A methionine sits on a short helix of the target, PTS glucitol/sorbitol transporter subunit IIA from an unclassified Ligilactobacillus, beside hydrophobic strands and acidic loops. The binder is a nanobody, numbered sequentially along its chain. All structures and binding effects here are computed, not measured.

Target: MKAVVKEIGSDALQQGDPFLVLFEEDAAPMLRQVAVLQQFIDRTPVTLQAGKQIMIGDQEYTITFIGPVANENLITIGHTVLVFDDVPAEPRHNGIYLTPKRIPRIEPGMTITYGEE

Starting nanobody, the first baseline: QVQLQESGGGLVQAGGSLRLSCAASGRTSGLQYIGWFRQAPGKEREFVATVLLFIGKAVYADFVKGRFTLSRDNAKNMVYLQMNSLKPEDTAVYYCGASTRPLRVDDGDASDYWGQGTQVTVSS

A model of the two together, with the target as the first chain:
């Protein structure tokens, strides 16, 4: 699965937040403020799991934990929460936890690749 | 299942304030959001404000931005809506709504779980 960043909400990249929220461009208007809007250019389904990778531009991340609804939300409605932090005792049900713990550079036109190298 | 119970509605003069409460019980760990919606007579139910539980942030409808503040008490499983500078146009039944599904345009109804509603009446 591969997407292009189309828009970055005014509150999507708040300092101190260890996460990015992604939706497709058809997200409800109130969600656009806190989200990165992505448009999929390749919808070939993938099953994400610990050890697989997510690429954000040239920035490589490895999945450390994936919540029980994260694959379904990504595949069906293009929604995910990327968490660049340690996995807590009670992880987010829709979170994809990633290493390294560095918030990526992100800007419109950048590609996001889920699963494959 | 999730049960939602609203309280705090009533009659208030224009310019006044009210604080609505929503108590959530049951299987709340899977919720994606919990928040407030309202329905005025003869109108469709509309979004007011919600906490996006997957990131812990509040989002607001444009018509209430700056007048209403949403807050949460995780220990008590409570969500509050502080409504200030109330106008007669804010008169409605206010519902607590929640879902295990994310909000989206093509979802039809916004919430899977609803409270019974609490009446807010703002006199001119």
């Amino acid at each position: 699965m591969k997407a292009v960043v189309k828009e970055i909400g005014s509150d999507a990249l708040q300092q101190g937040d260890p996460f990015l929220v992604l939706f497709e461009e058809d997200a409800a208007p109130m969600l656009r403020q806190v989200a990165v809007l992505q448009q999929f250019i390749d919808r070939t389904p993938v099953t994400l799991q610990a050890g697989k990778q997510i690429m954000i531009g040239d920035q490589e991340y490895t999945i450390t934990f994936i919540g029980p609804v994260a694959n379904e939300n990504l595949i069906t409605i293009g929604h995910t929460v990327l968490v660049f932090d340690d996995v807590p005792a009670e992880p987010r049900h829709n979170g994809i936890y990633l290493t390294p713990k560095r918030i990526p550079r992100i800007e419109p036109g950048m590609t996001i690749t889920y699963g494959e190298e | 299942q999730v049960q939602l119970q609203e309280s705090g509605g009533g009659l208030v003069q224009a310019g006044g304030s009210l604080r609505l409460s929503c108590a959530a019980s049951g299987r709340t760990s899977g919720l994606q959001y919990i928040g407030w919606f309202r329905q005025a007579p003869g109108k469709e139910r509309e979004f007011v404000a919600t906490v996006l539980l997957f990131i812990g942030k509040a989002v607001y409808a444009d018509f209430v931005k700056g007048r209403f503040t949403l807050s949460r008490d995780n220990a008590k499983n409570m969500v509050y809506l502080q409504m200030n500078s109330l106008k007669p146009e804010d008169t409605a039944v206010y519902y607590c709504g929640a879902s295990t599904r994310p909000l989206r345009v093509d979802d039809g109804d916004a919430s899977d779980y609803w409270g019974q509603g609490t009446q807010v009446t703002v006199s001119s």

## Candidate 1: an isomer

Binder L52 in CDR2 rests against target L31. What does L52I do?

Prediction: it ranks about the same, so the baseline stays. I52 still meets L31, and the two similar side chains seem interchangeable here.

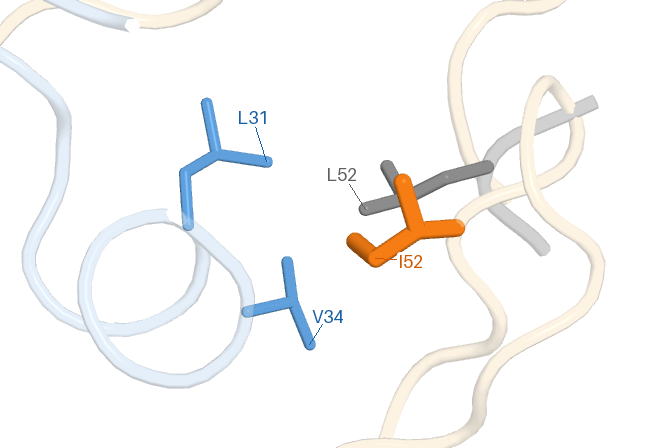
L52I near target L31 and V34, with the old side chain gray, the new one orange and target residues blue. Only one of the repeated predictions is pictured each time, with dashes for its possible hydrogen bonds; the description keeps to bonds found in a majority of the models.

## Candidate 2: polar residues

How does S29N/G30Q/I55E/K57N fare? In CDR1, S29 and G30 graze target H93. In CDR2, I55 covers target F19, V21 and V34, while K57 contacts D11, Q14, D17 and F19.

Prediction: far worse, with no reliable pose, and the baseline stays. Putting an acid on a hydrophobic patch and removing the salt bridge to D17 are plausible causes.

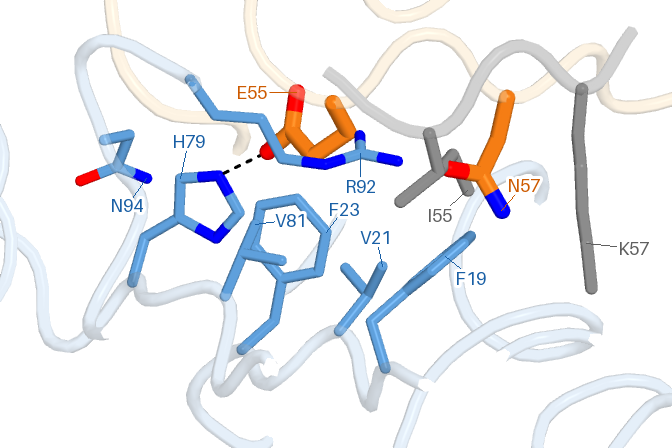
I55E/K57N near target F19, V21, F23, H79, V81, R92 and N94.

## Candidate 3: an amide in CDR3

Binder L103 leans on target L31. What follows from L103N?

Prediction: it ranks better and becomes the baseline. The pose shifts, and N103 meets target F23 and I77 while its backbone hydrogen-bonds to that of A28. The benefit may lie in how the loop settles, since this bond does not use the amide side chain.

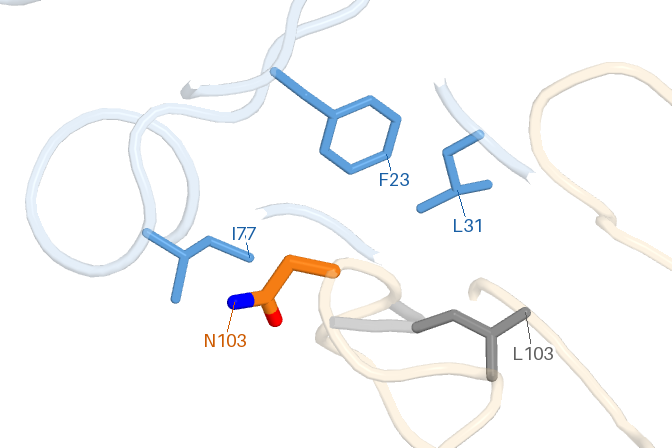
L103N near target F23, L31 and I77.

## Candidate 4: removing a charge

In CDR3, D106 lies against target A28 and M30, the helix methionine. How does D106M compare?

Prediction: it ranks worse and is dropped. M106 touches the same residues, while binder V105 loses M30. The extra hydrophobicity apparently buys nothing.

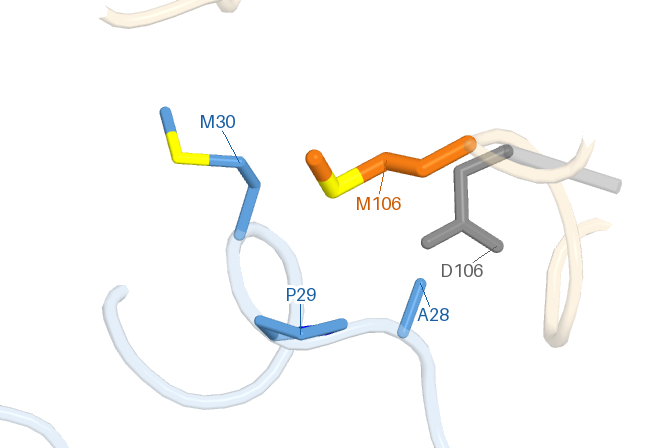
D106M near target A28, P29 and M30.

## Candidate 5: all three loops

What about S29N/I55S/N103Y/V105P? Binder S29 contacts target H93, I55 covers F19 and V34, N103 meets F23, A28 and I77, and V105 touches M30 and L31.

Prediction: the ranking is far worse, no dependable pose emerges, and the baseline holds. Serine may cover too little, and tyrosine and proline may distort CDR3, but their effects cannot be separated.

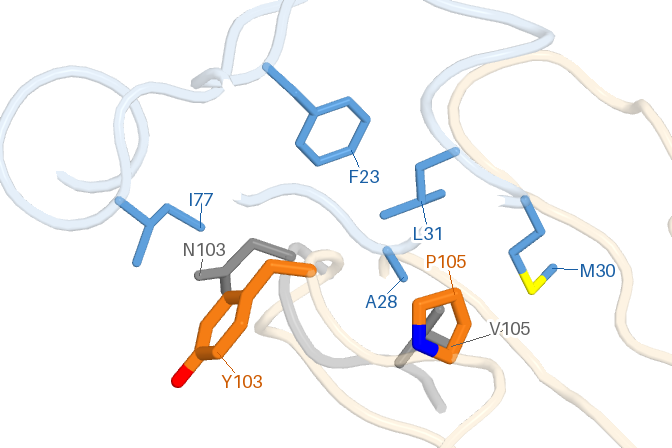
N103Y/V105P near target F23, A28, M30, L31 and I77.

## Candidate 6: redistributing bulk

Where does K57R/P102F/V105G/G108S land? Binder K57 hydrogen-bonds to target Q14, P102 touches F23 and H79, V105 meets M30 and L31, and G108 has no lasting contact.

Prediction: it ranks better, and all four mutations enter the baseline. In a shifted pose, F102 spans target F23, L31, I77 and H79, R57 pairs with D17, and G105 bonds backbone to backbone with D26. S108 finds no steady partner, while binder Y33 and F37 reach M30. Fuller hydrophobic coverage probably helps, though no single mutation can take the credit.

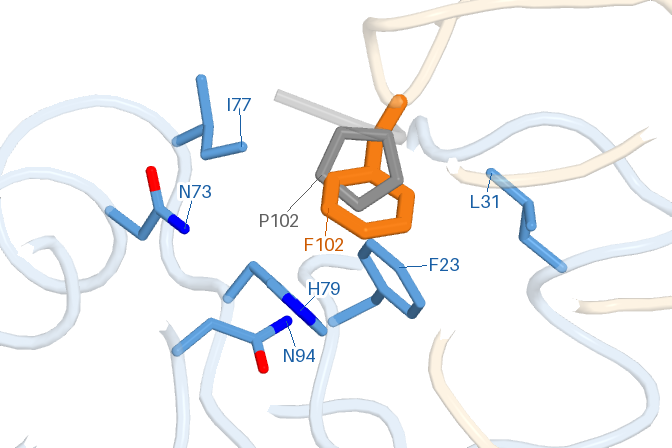
P102F near target F23, L31, N73, I77, H79 and N94.

## Candidate 7: a longer acid

D107 in CDR3 touches target P29. Does D107E matter?

Prediction: it ranks better and is carried forward. E107 also touches P29, so the contacts do not explain the gain.

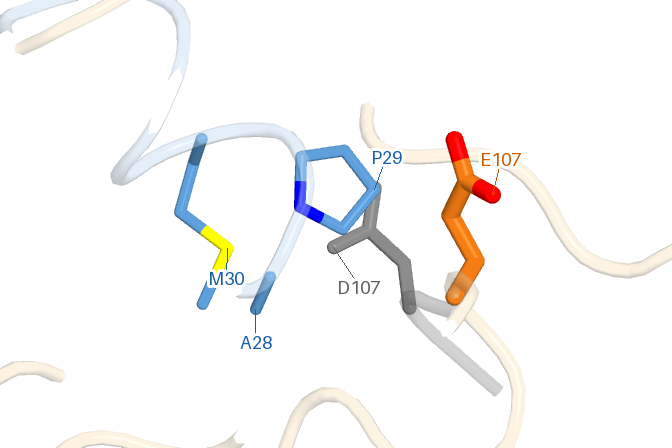
D107E near target A28, P29 and M30.

## Candidate 8: around CDR2

What happens with L52T/F54H/V59L/N103Q? Binder L52 touches target V34, V59 meets Q33 and V34, and N103 bonds to A28. F54 sits among V21, F23, L31, H79 and V81, its backbone bonded to R92.

Prediction: this one ranks far worse and is discarded. H54 only brushes target R92 and T52 only brushes L31, while L59 spreads over the helix and Q103 trades A28 for D26 and I77. Emptying the hydrophobic site around F54 is a likely cost.

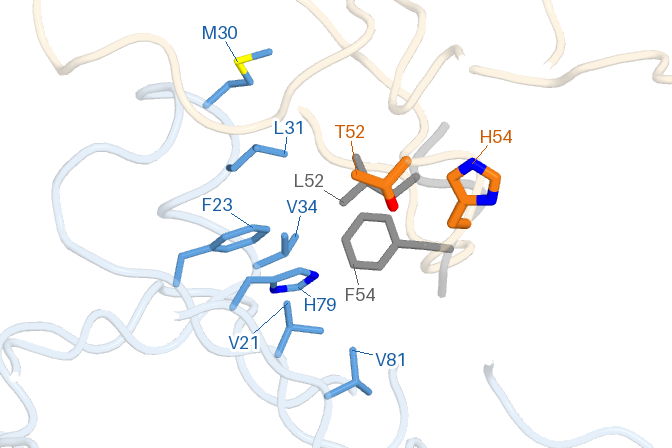
F54H/L52T near target V21, F23, M30, L31, V34, H79 and V81.

## Candidate 9: adding a side chain

Binder G105 hydrogen-bonds to the backbone of target D26. What does G105H bring?

Prediction: a worse ranking, leaving the baseline unchanged. H105 keeps the bond and leans on D26 and P29, but binder R104 loses its salt bridge to target E24, and E107 leaves P29. The ring may crowd its neighbours.

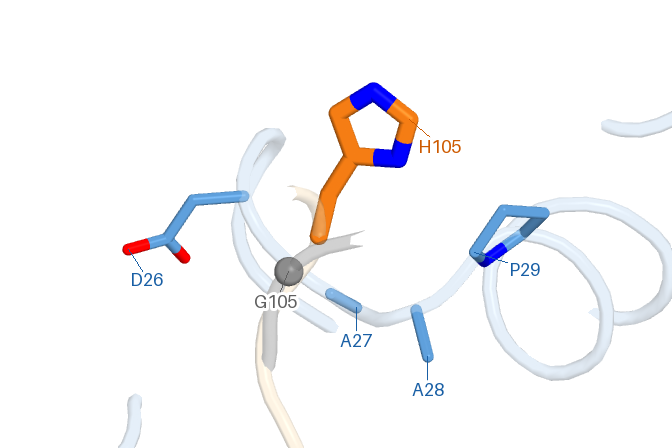
G105H near target D26, A27, A28 and P29.

## Candidate 10: aromatic to aliphatic

Y33 in CDR1 covers target M30 and L31. How does Y33L rank?

Prediction: far worse, so tyrosine stays. L33 keeps only L31, and binder F37 and T50 also lose M30. The ring probably helps seat the methionine against that whole cluster.

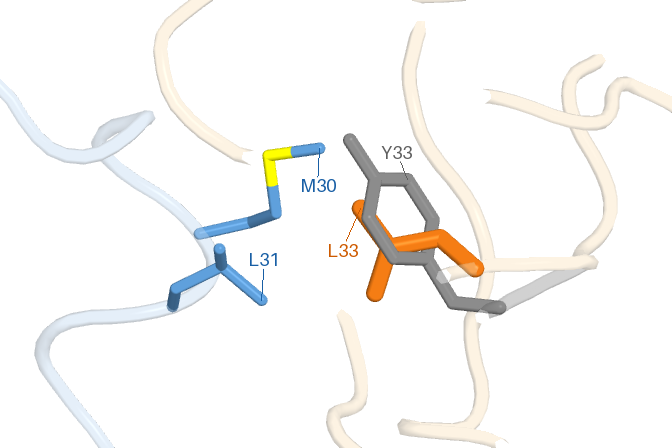
Y33L near target M30 and L31.

## Candidate 11: both sides of the helix

And T50M/V59Y/R104I/D106T? Binder T50 touches target M30, V59 meets Q33 and V34, and D106 skims P29. R104 forms salt bridges with E24 and D26 and bonds to the backbone of I77.

Prediction: it ranks far worse and is set aside. I104 merely rests on target D26, and T106 makes only glancing contact. M50 and Y59 find new partners, but binder F54 loses target F23 and L31. Lost charge pairing and crowding by the larger residues may both contribute.

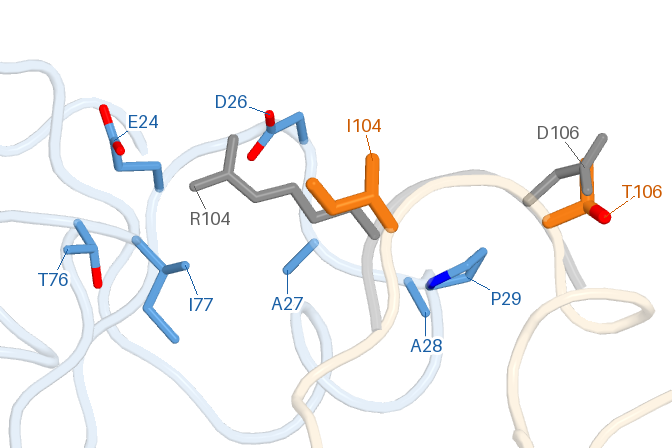
R104I/D106T near target E24, D26, A27, A28, P29, T76 and I77.

## Candidate 12: charges in CDR2

What comes of Y33L/F54D/I55R/A110W? Binder Y33 and A110 touch target M30, F54 occupies the site around F23, and I55 covers F19 and V21.

Prediction: the candidate ranks far worse and is not kept. The pose moves, D54 and R55 bond to target backbone between E90 and N94, and neither L33 nor W110 holds M30. These polar bonds seem a poor substitute for hydrophobic burial, although Y33L is already costly alone.

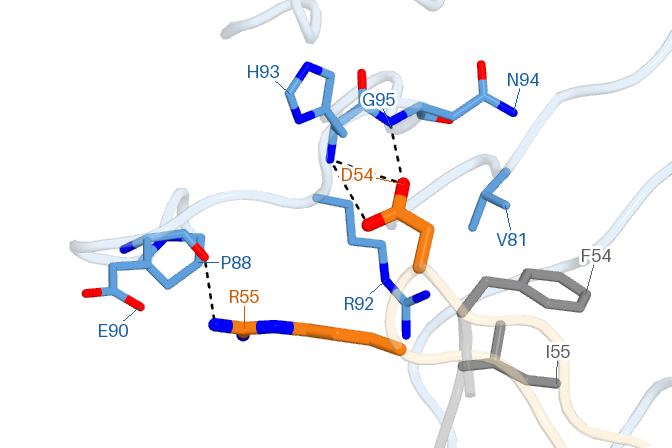
F54D/I55R near target V81, P88, E90, R92, H93, N94 and G95.

## Candidate 13: reshaping CDR3

How does F102I/R104Y/G105I/E107D compare? Binder F102 spans target F23, L31, I77 and H79, R104 pairs with E24 and D26, G105 bonds to D26, and E107 touches P29.

Prediction: far worse, and the baseline remains. I102 retains only F23 and H79, and Y104 exchanges the salt bridges for a backbone bond to A28. I105 skims the target loop, while D107 stays on P29. Reduced coverage and lost charge pairing likely add to the cost of undoing D107E.

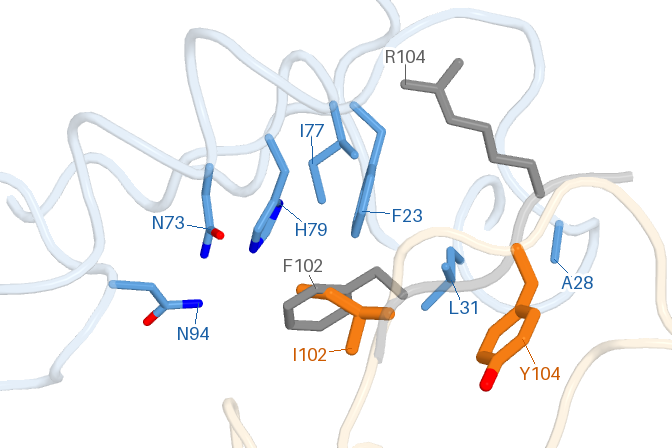
R104Y/F102I near target F23, A28, L31, N73, I77, H79 and N94.

## Candidate 14: moving a ring

What does Y33M/F102Q/R104F/G105I do? Binder Y33 covers target M30 and L31, F102 lies over F23 and its neighbours, and R104 and G105 engage the E24–D26 loop.

Prediction: it ranks worse and is left behind. M33 has no stable contact, Q102 hydrogen-bonds to target H79, and I105 rests on D26. F104 reaches A28, M30 and L31, perhaps partly replacing the lost rings.

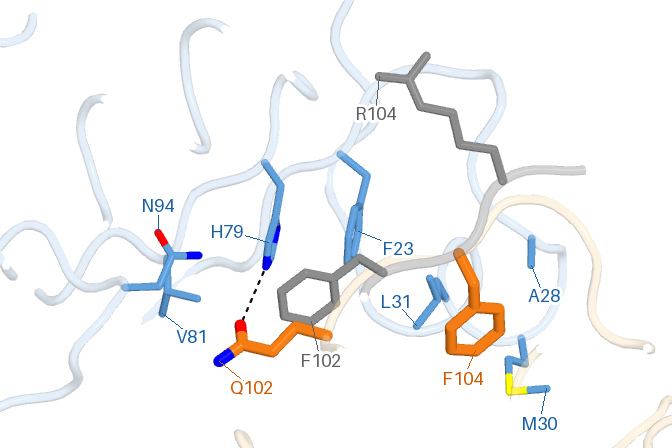
R104F/F102Q near target F23, A28, M30, L31, H79, V81 and N94.

## Candidate 15: modest substitutions

Where does I55T/F102I/R104K/A110T fall? Binder I55 covers target F19 and V21, F102 reaches from L31 to I77, R104 pairs with E24 and D26, and A110 touches M30.

Prediction: it ranks far worse, so the baseline stands. T55 loses V21 and meets V81, I102 loses I77, and T110 keeps M30. K104 bonds to D26 only through the backbone, suggesting that positive charge alone may not reproduce arginine's interactions.

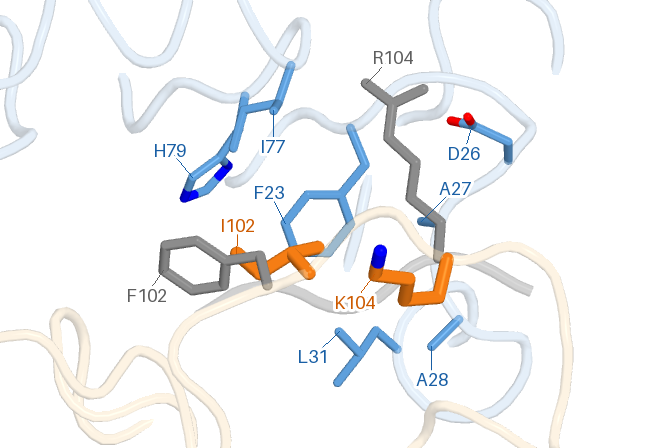
F102I/R104K near target F23, D26, A27, A28, L31, I77 and H79.

## What the target favors

The best design is candidate 7, carrying K57R/P102F/L103N/V105G/D107E/G108S. It ranks far better than the start, and its modelled interface is confident.

Final sequence: QVQLQESGGGLVQAGGSLRLSCAASGRTSGLQYIGWFRQAPGKEREFVATVLLFIGRAVYADFVKGRFTLSRDNAKNMVYLQMNSLKPEDTAVYYCGASTRFNRGDESDASDYWGQGTQVTVSS

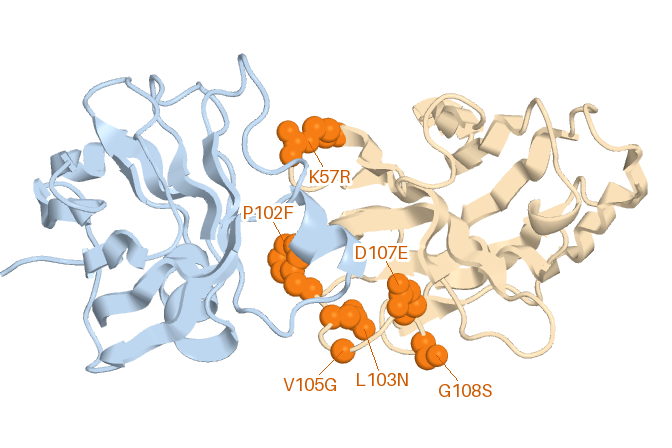
The final complex, with the target pale blue, the binder pale orange and side chains that differ from the start as orange spheres.

The predictions favor enclosing target M30 with binder Y33, F37, F47, T50 and A110, and the tyrosine has the most direct support. They favor phenylalanines at binder 54 and 102 over target F23, L31 and H79, with a hydrophobic residue at 55 against F19 and V21. Arginines at binder 57 and 104 meet the target's acids, D17 for the former and E24 and D26 for the latter. The evidence for these five positions comes from combined mutations.

In CDR3, the predictions prefer N103 and G105, whose backbones bond to target A28 and D26, and glutamate over aspartate at 107. They argue against leucine at binder 33, polar or charged residues at 54 and 55, bulk at 105, methionine at 106 and giving up the salt bridges of R104.